Designing a minibinder against Niabella serine O-acetyltransferase

The target is serine O-acetyltransferase from Niabella, possibly a single domain of it: MSSKNFIKLLLQNNAKLGNLPDKDLAHQFIDDIFQFLFIPKTGVNQKESDLEKGFYSLQSHLATLIYDVVNDGAKSQQAVEVFFAALPDIYATLQDDAAAFVANDPAALNVSQILQTYPGFYAIAVYRISNQLRKQGIRGLPRLFAEYAHSKTGIDIHPYATIGKNFL

The starting minibinder is: MVDLEDIESLRVYVKRNGEWILKHEFTREEQPSDLAFFAELFGNLRNFVPEDEELPADFDPDNPVLVRFRRRR

Here is the predicted structure of the unmutated complex.
Amino acid sequence: MSSKNFIKLLLQNNAKLGNLPDKDLAHQFIDDIFQFLFIPKTGVNQKESDLEKGFYSLQSHLATLIYDVVNDGAKSQQAVEVFFAALPDIYATLQDDAAAFVANDPAALNVSQILQTYPGFYAIAVYRISNQLRKQGIRGLPRLFAEYAHSKTGIDIHPYATIGKNFL
Amino acid sequence: MVDLEDIESLRVYVKRNGEWILKHEFTREEQPSDLAFFAELFGNLRNFVPEDEELPADFDPDNPVLVRFRRRR
């Protein structure tokens, strides 16, 4: 095969792959939403307007990722709205998970330490986020999120797994 | 705020390793519903900038998505 023909083949095949989620953007979303929920950026002078800005930024970020999968603006908007409507319940469940870590780990100082430092908690947080999108029928992203959490923590929780409240 | 009617085209960029990488291009003629979606999604965000302008001082560096648009002539 000539180099010219190989380059044409690559171009043709790359066009078929254009509907795949952006892996780097997906990884960044996971880090950004976890930080938004549990790791305050400024610590001392955080304002409601800073949180609102971050919240809208996360919505635009996820909407862009979902658009890559569904290729439909209306479906993307609906999926983002459903996800962020569920986020308060996901957050409450994760706070219960963190409390369970404290209760079952004699080395743990407090809930704040779990939220900010424990890889097991990070892995469960990514699982619950990815599981929400899986329940919504959003393809590709739940797997990308889970693989990223595995790469960071060594902990592999499949997005389709069923994990109830207070997992430990 | 830029009216949706005034937008001829827009480009969606994502930030990767400190660089803006083009992800999507939409025109009013070929993809009006996708153009409208991104224009409405970003219309009140600071990361919505005319194609020929520098990023503004109040640009949101924490949002890894940037939309640039061209106005209708």

Every structure and every effect on binding described here is a computer prediction, not a measurement.

The first candidate combines R16H, F26Y and F37W, and it underperforms the starting baseline in silico. In the baseline, the binder's strand residue Arg16 forms salt bridges with target Asp22 and Asp24. Its Phe26 rests on target Tyr67, and its helical Phe37 lies against Tyr67, Gly73, Ser76 and Gln77. The candidate has no reliable pose, so lost charge pairing and crowding by larger rings are only possible explanations.

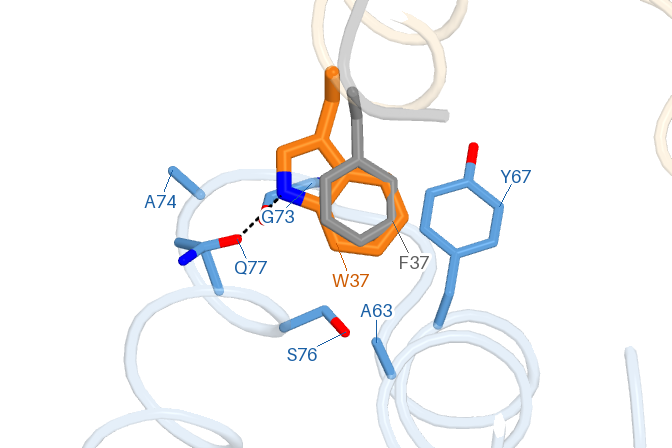
F37W near target Tyr67, Gly73, Ser76 and Gln77, with the old side chain gray, the new one orange and target residues blue. The close-ups each come from a single predicted structure, whose polar contacts are dashed; the discussion ignores those that don't recur across predictions.

With F42Q, in the binder's helix, performance is level with the baseline. Phe42 packs against target Ser60, whereas glutamine finds no lasting partner. That contact appears dispensable here, or is offset by small gains elsewhere. Phe42 stays.

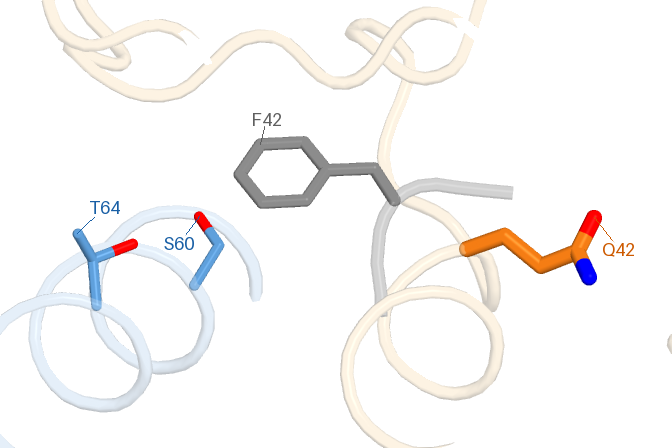
F42Q beside target Ser60 and Thr64.

F37E also makes little difference. Glutamate touches target Gly73 and Ala74, giving up the ring's contacts with Tyr67, Ser76 and Gln77. The contacts do not explain why this costs so little, and the baseline keeps Phe37.

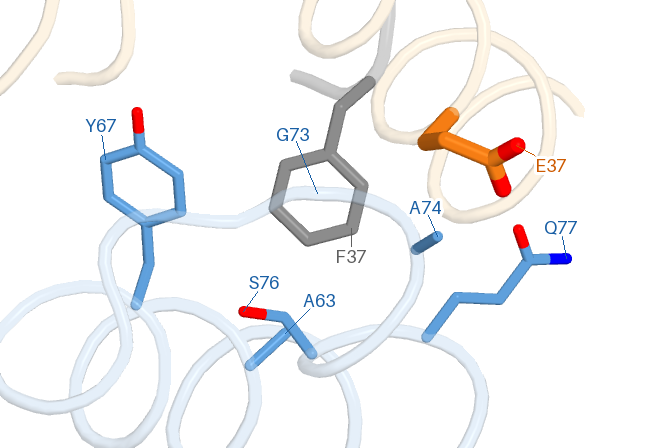
F37E among target Tyr67, Gly73, Ala74, Ser76 and Gln77.

The helix replacement E40R ties with the baseline and is not kept. Neither side chain makes steady contact with the target, which probably explains why reversing the charge goes unnoticed.

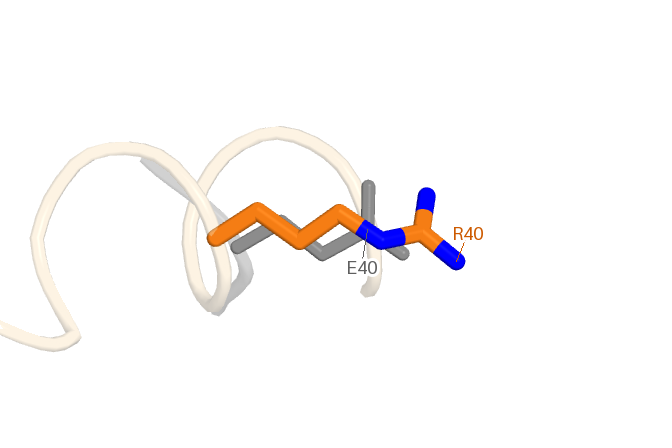
E40R, with no target residue close enough to be drawn.

Pairing K23W with D34L gives a candidate that underperforms in silico. The binder's Lys23, on its second strand, normally forms a salt bridge with target Asp68, while its helical Asp34 hydrogen bonds to and packs against target Tyr67. Hydrophobic replacements could plausibly disrupt both polar links, but no dependable pose emerges to show which matters.

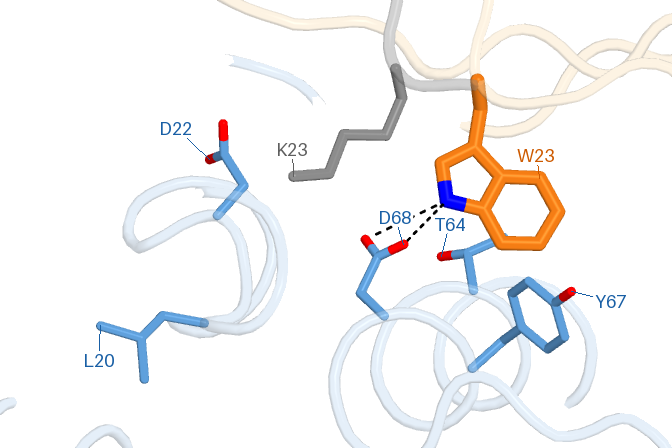
K23W near target Asp22, Thr64, Tyr67 and Asp68.

K23Y alone performs about as well as the baseline. Tyrosine exchanges the salt bridge for hydrogen bonds to target Asp68 and the backbone of Asp22, and it packs against both as well as Leu25 and Thr64. A long side chain with a polar tip can apparently stand in for the charge. With no net gain, Lys23 remains.

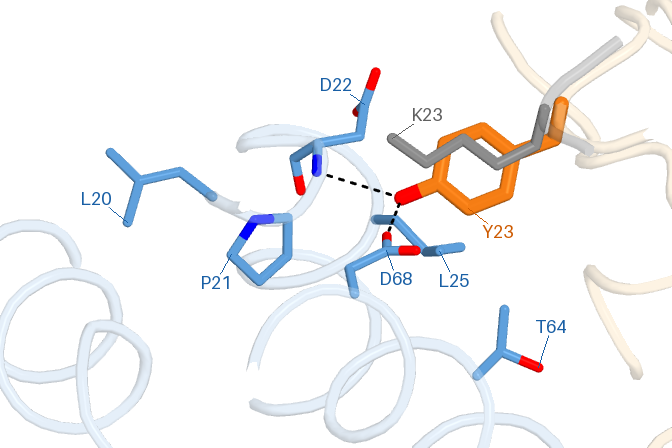
K23Y beside target Asp22, Leu25, Thr64 and Asp68.

The loop replacements R46P and P64S together underperform in silico, and the model cannot place the binder with confidence. Removing the binder's Arg46 should relieve repulsion from target Lys53, but its Pro64 supplies packing against target Leu25, Gln28 and His61. Losing that ring, or constraining the backbone with a new proline, may outweigh any relief.

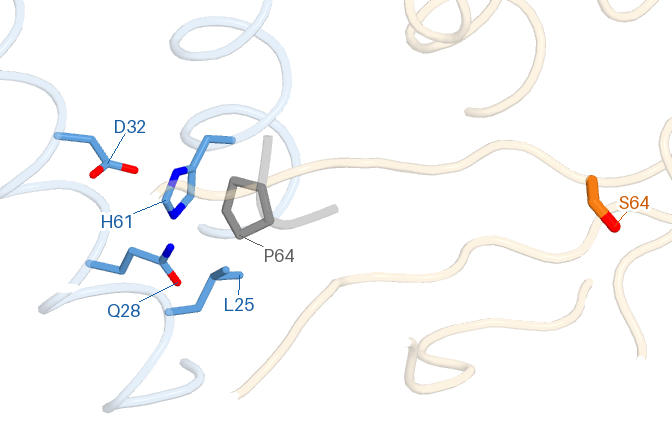
P64S laid onto the baseline pose, near target Leu25, Gln28 and His61.

A candidate carrying R16M and K23R likewise underperforms in silico. Methionine cannot reproduce the salt bridges from the binder's Arg16 to target Asp22 and Asp24, while arginine at 23 could in principle still pair with target Asp68. The lost charge is a reasonable suspect, though the pose is too uncertain to separate the replacements.

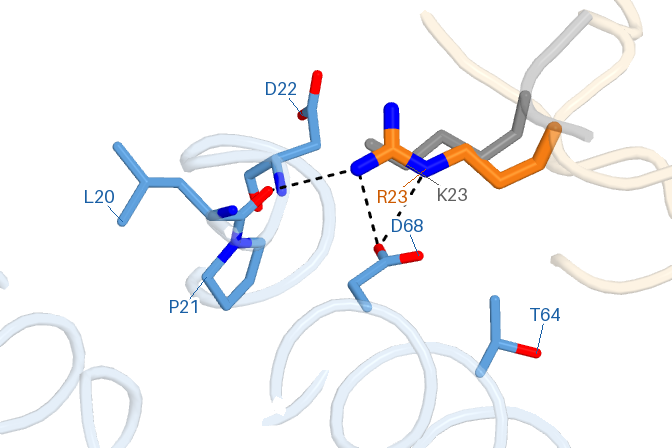
K23R near target Asp22, Thr64 and Asp68.

F38Y, D62G and V65Q together underperform the baseline by a wide margin in silico. The binder's helical Phe38 packs on target Thr64 and Tyr67, and its strand residue Val65 on Leu25 and Thr64. Its loop residue Asp62 only grazes target Asp32 and Lys41. No trustworthy pose results. Polar groups may suit these packing sites poorly, and glycine may loosen the loop.

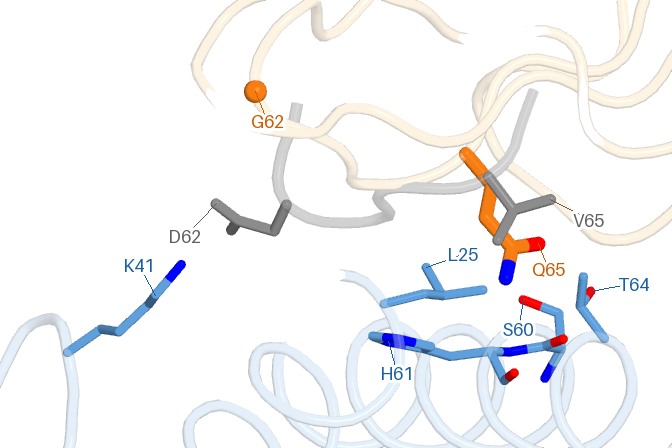
V65Q and D62G laid onto the baseline pose, near target Leu25, Lys41, Ser60, His61 and Thr64.

N44H with V65L strongly outperforms the baseline in silico. The binder's loop residue Asn44 has no steady partner, but histidine packs against target Tyr56. Leucine at 65 contacts target Ser60 in place of valine's Leu25 and Thr64, and the binder's Asp34 gains a hydrogen bond to the backbone of target Gly73. Reaching a new aromatic surface may help, although neither replacement is tested alone. Both enter the baseline.

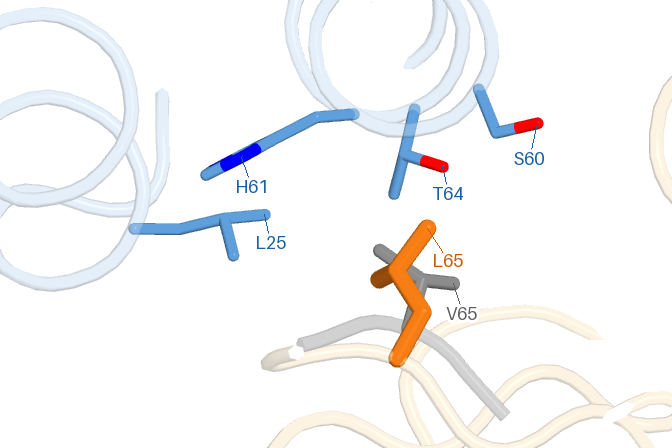
V65L among target Leu25, Ser60, His61 and Thr64.

On this baseline, H44Y underperforms sharply in silico. Histidine packs on target Tyr56, whereas the tyrosine variant has no reliable pose. The contacts give no reason, but an aromatic ring is evidently not sufficient here.

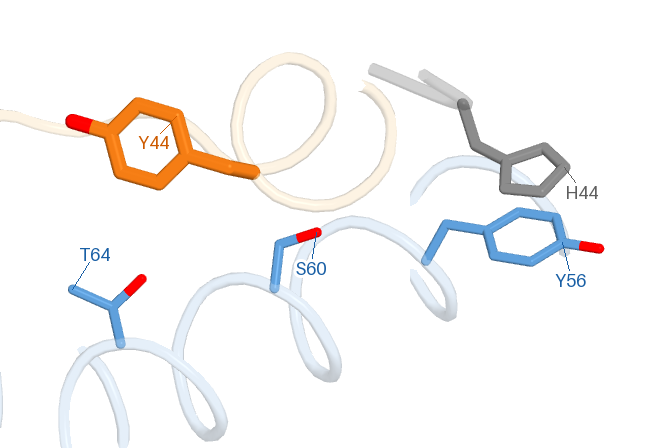
H44Y laid onto the baseline pose, near target Tyr56, Ser60 and Thr64.

The combination of H44R, R46A and L65F outperforms the baseline in silico. Arginine at 44 keeps the packing on target Tyr56 and adds a hydrogen bond to it. Alanine at 46 removes the positive charge near target Lys53. Phenylalanine at 65 trades leucine's contact with target Ser60 for a broader patch of Leu25, His61 and Thr64. Each change is chemically plausible as a contributor, and all three are carried forward without individual credit.

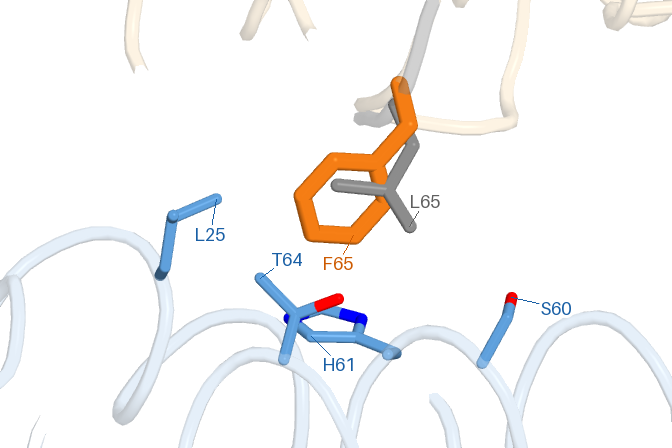
L65F among target Leu25, Ser60, His61 and Thr64.

Next come K23R and L45A, which jointly underperform in silico. By now the binder's Lys23 packs on target Leu25 and Thr64 as well as pairing with Asp68. Arginine keeps the salt bridge and hydrogen bonds to the backbone of target Leu20, but loses that packing. In the binder's loop, Leu45 rests on target Tyr56 and Ser57, which alanine scarcely reaches. Reduced packing at either site could account for the decline.

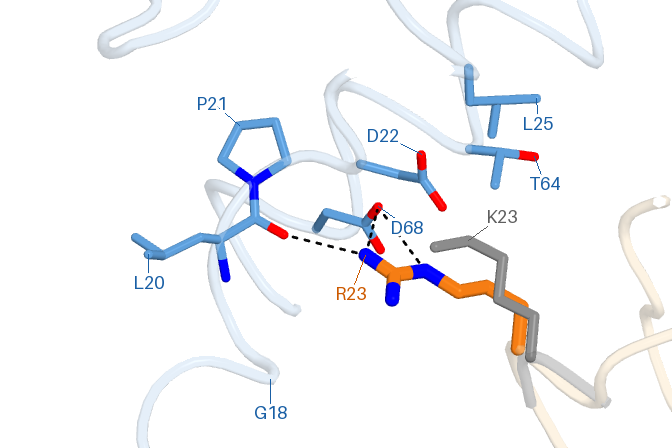
K23R near target Leu20, Leu25, Thr64 and Asp68.

F42T underperforms markedly in silico. Threonine only brushes target Ser60, where phenylalanine packs, and the binder's Phe37 loses contact with target Tyr67. Since glutamine gives up Ser60 harmlessly in the starting design, that loss alone is an incomplete explanation. Threonine's branching may disturb the helix, or this baseline may depend more on the ring.

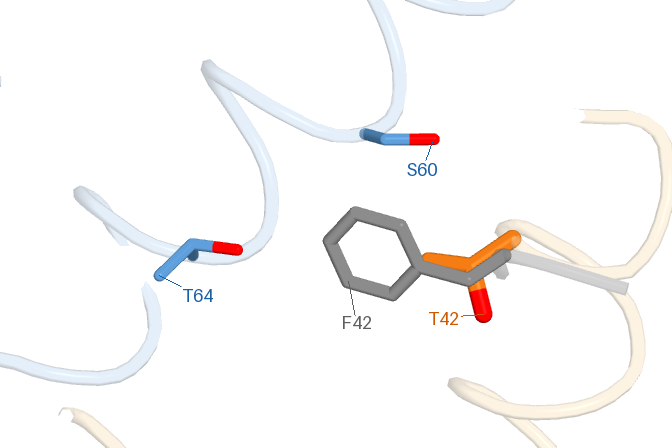
F42T beside target Ser60 and Thr64.

With K23V, the candidate underperforms heavily in silico. Valine has no steady contact with the target, so both the salt bridge to Asp68 and the packing on Leu25 and Thr64 disappear.

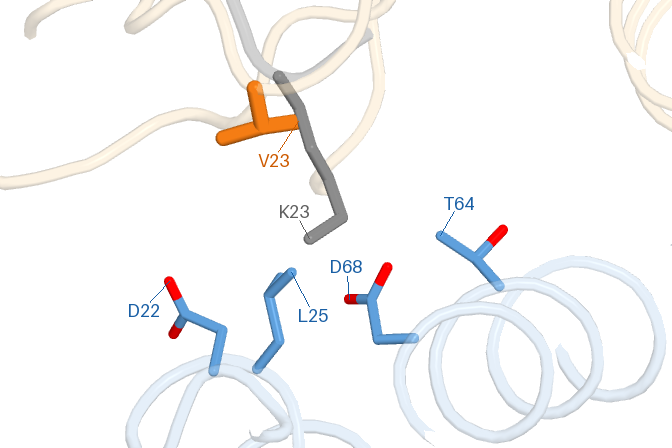
K23V near target Asp22, Leu25, Thr64 and Asp68.

K23I also underperforms by a large margin in silico. Isoleucine loses the same contacts, and the binder shifts on the target. Alongside the tolerated tyrosine, these results suggest that position 23 needs reach and a polar end for target Asp68, which branched hydrocarbon side chains lack.

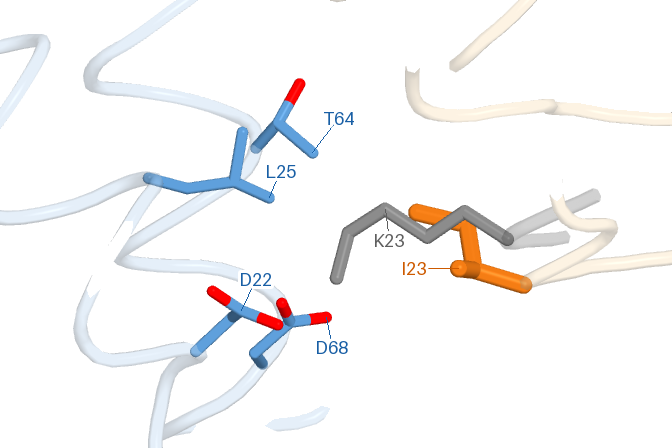
K23I near target Asp22, Leu25, Thr64 and Asp68.

Making F38L yields a candidate that greatly underperforms in silico and cannot be placed with confidence. The binder's Phe38 lies against target Thr64 and Tyr67. Leucine is still hydrophobic, so the size and flat face of the ring probably matter.

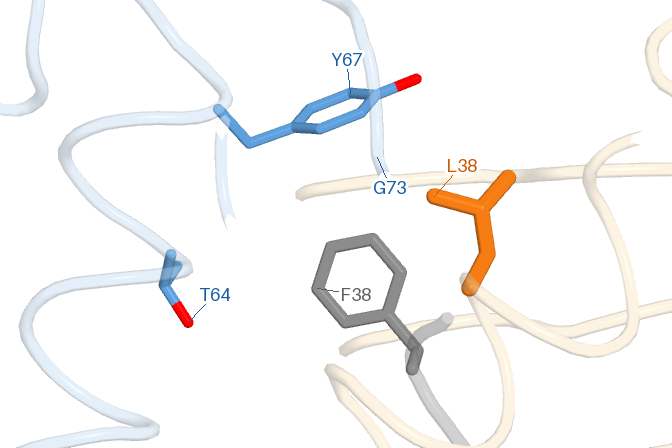
F38L near target Thr64, Tyr67 and Gly73.

L41Y, in the binder's helix, outperforms the baseline by a wide margin in silico and is kept. Leucine packs on target Ser60 and Ala63. Tyrosine leaves Ser60, retains Ala63 and extends to Gln59, Gln77 and Val80. The binder's Phe37 also gains target Ala63 and Val80, and its Asp34 recovers a hydrogen bond to the backbone of Gly73. The larger ring seems to fill space between the target's helices, outweighing losses that include the salt bridge from binder Arg16 to target Asp24 and the hydrogen bond from binder Arg44 to target Tyr56.

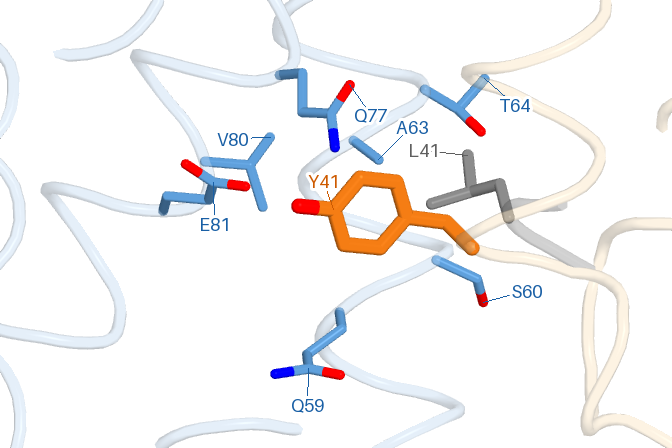
L41Y among target Gln59, Ser60, Ala63, Gln77 and Val80.

The best design carries L41Y, N44R, R46A and V65F. It has a confidently predicted interface and far outperforms the start in silico. Its sequence is: MVDLEDIESLRVYVKRNGEWILKHEFTREEQPSDLAFFAEYFGRLANFVPEDEELPADFDPDNPFLVRFRRRR

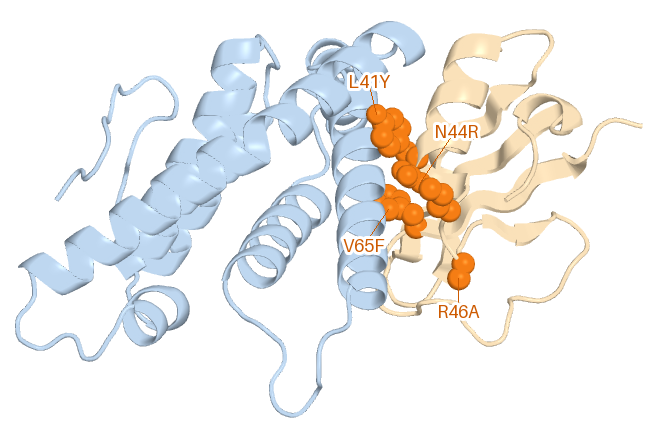
The final complex, with the target pale blue, the binder pale orange and side chains that differ from the start as orange spheres.

The predictions favor a binder that covers this target's helical face with aromatic side chains. The clearest support is for binder Tyr41, reaching target Gln59, Ala63, Gln77 and Val80, and for Phe38 on target Thr64 and Tyr67. Binder Phe65, against target Leu25, His61 and Thr64, fits the pattern but is tested only in combination. Phe37 and Phe42 add packing, although each tolerates a polar replacement in the starting design.

Around this core, the predictions favor a long, polar-tipped side chain at binder position 23 for target Asp68, with lysine retained and tyrosine tolerated. Evidence from combined replacements supports binder Arg44 and Leu45 against target Tyr56, a neutral residue at 46 near target Lys53, and keeping binder Arg16 for target Asp22, Asp34 for Tyr67 and Gly73, and Pro64 for Leu25 and Gln28. The binder replacements most clearly disfavored in silico are valine or isoleucine at 23, leucine at 38, threonine at 42 and tyrosine at 44.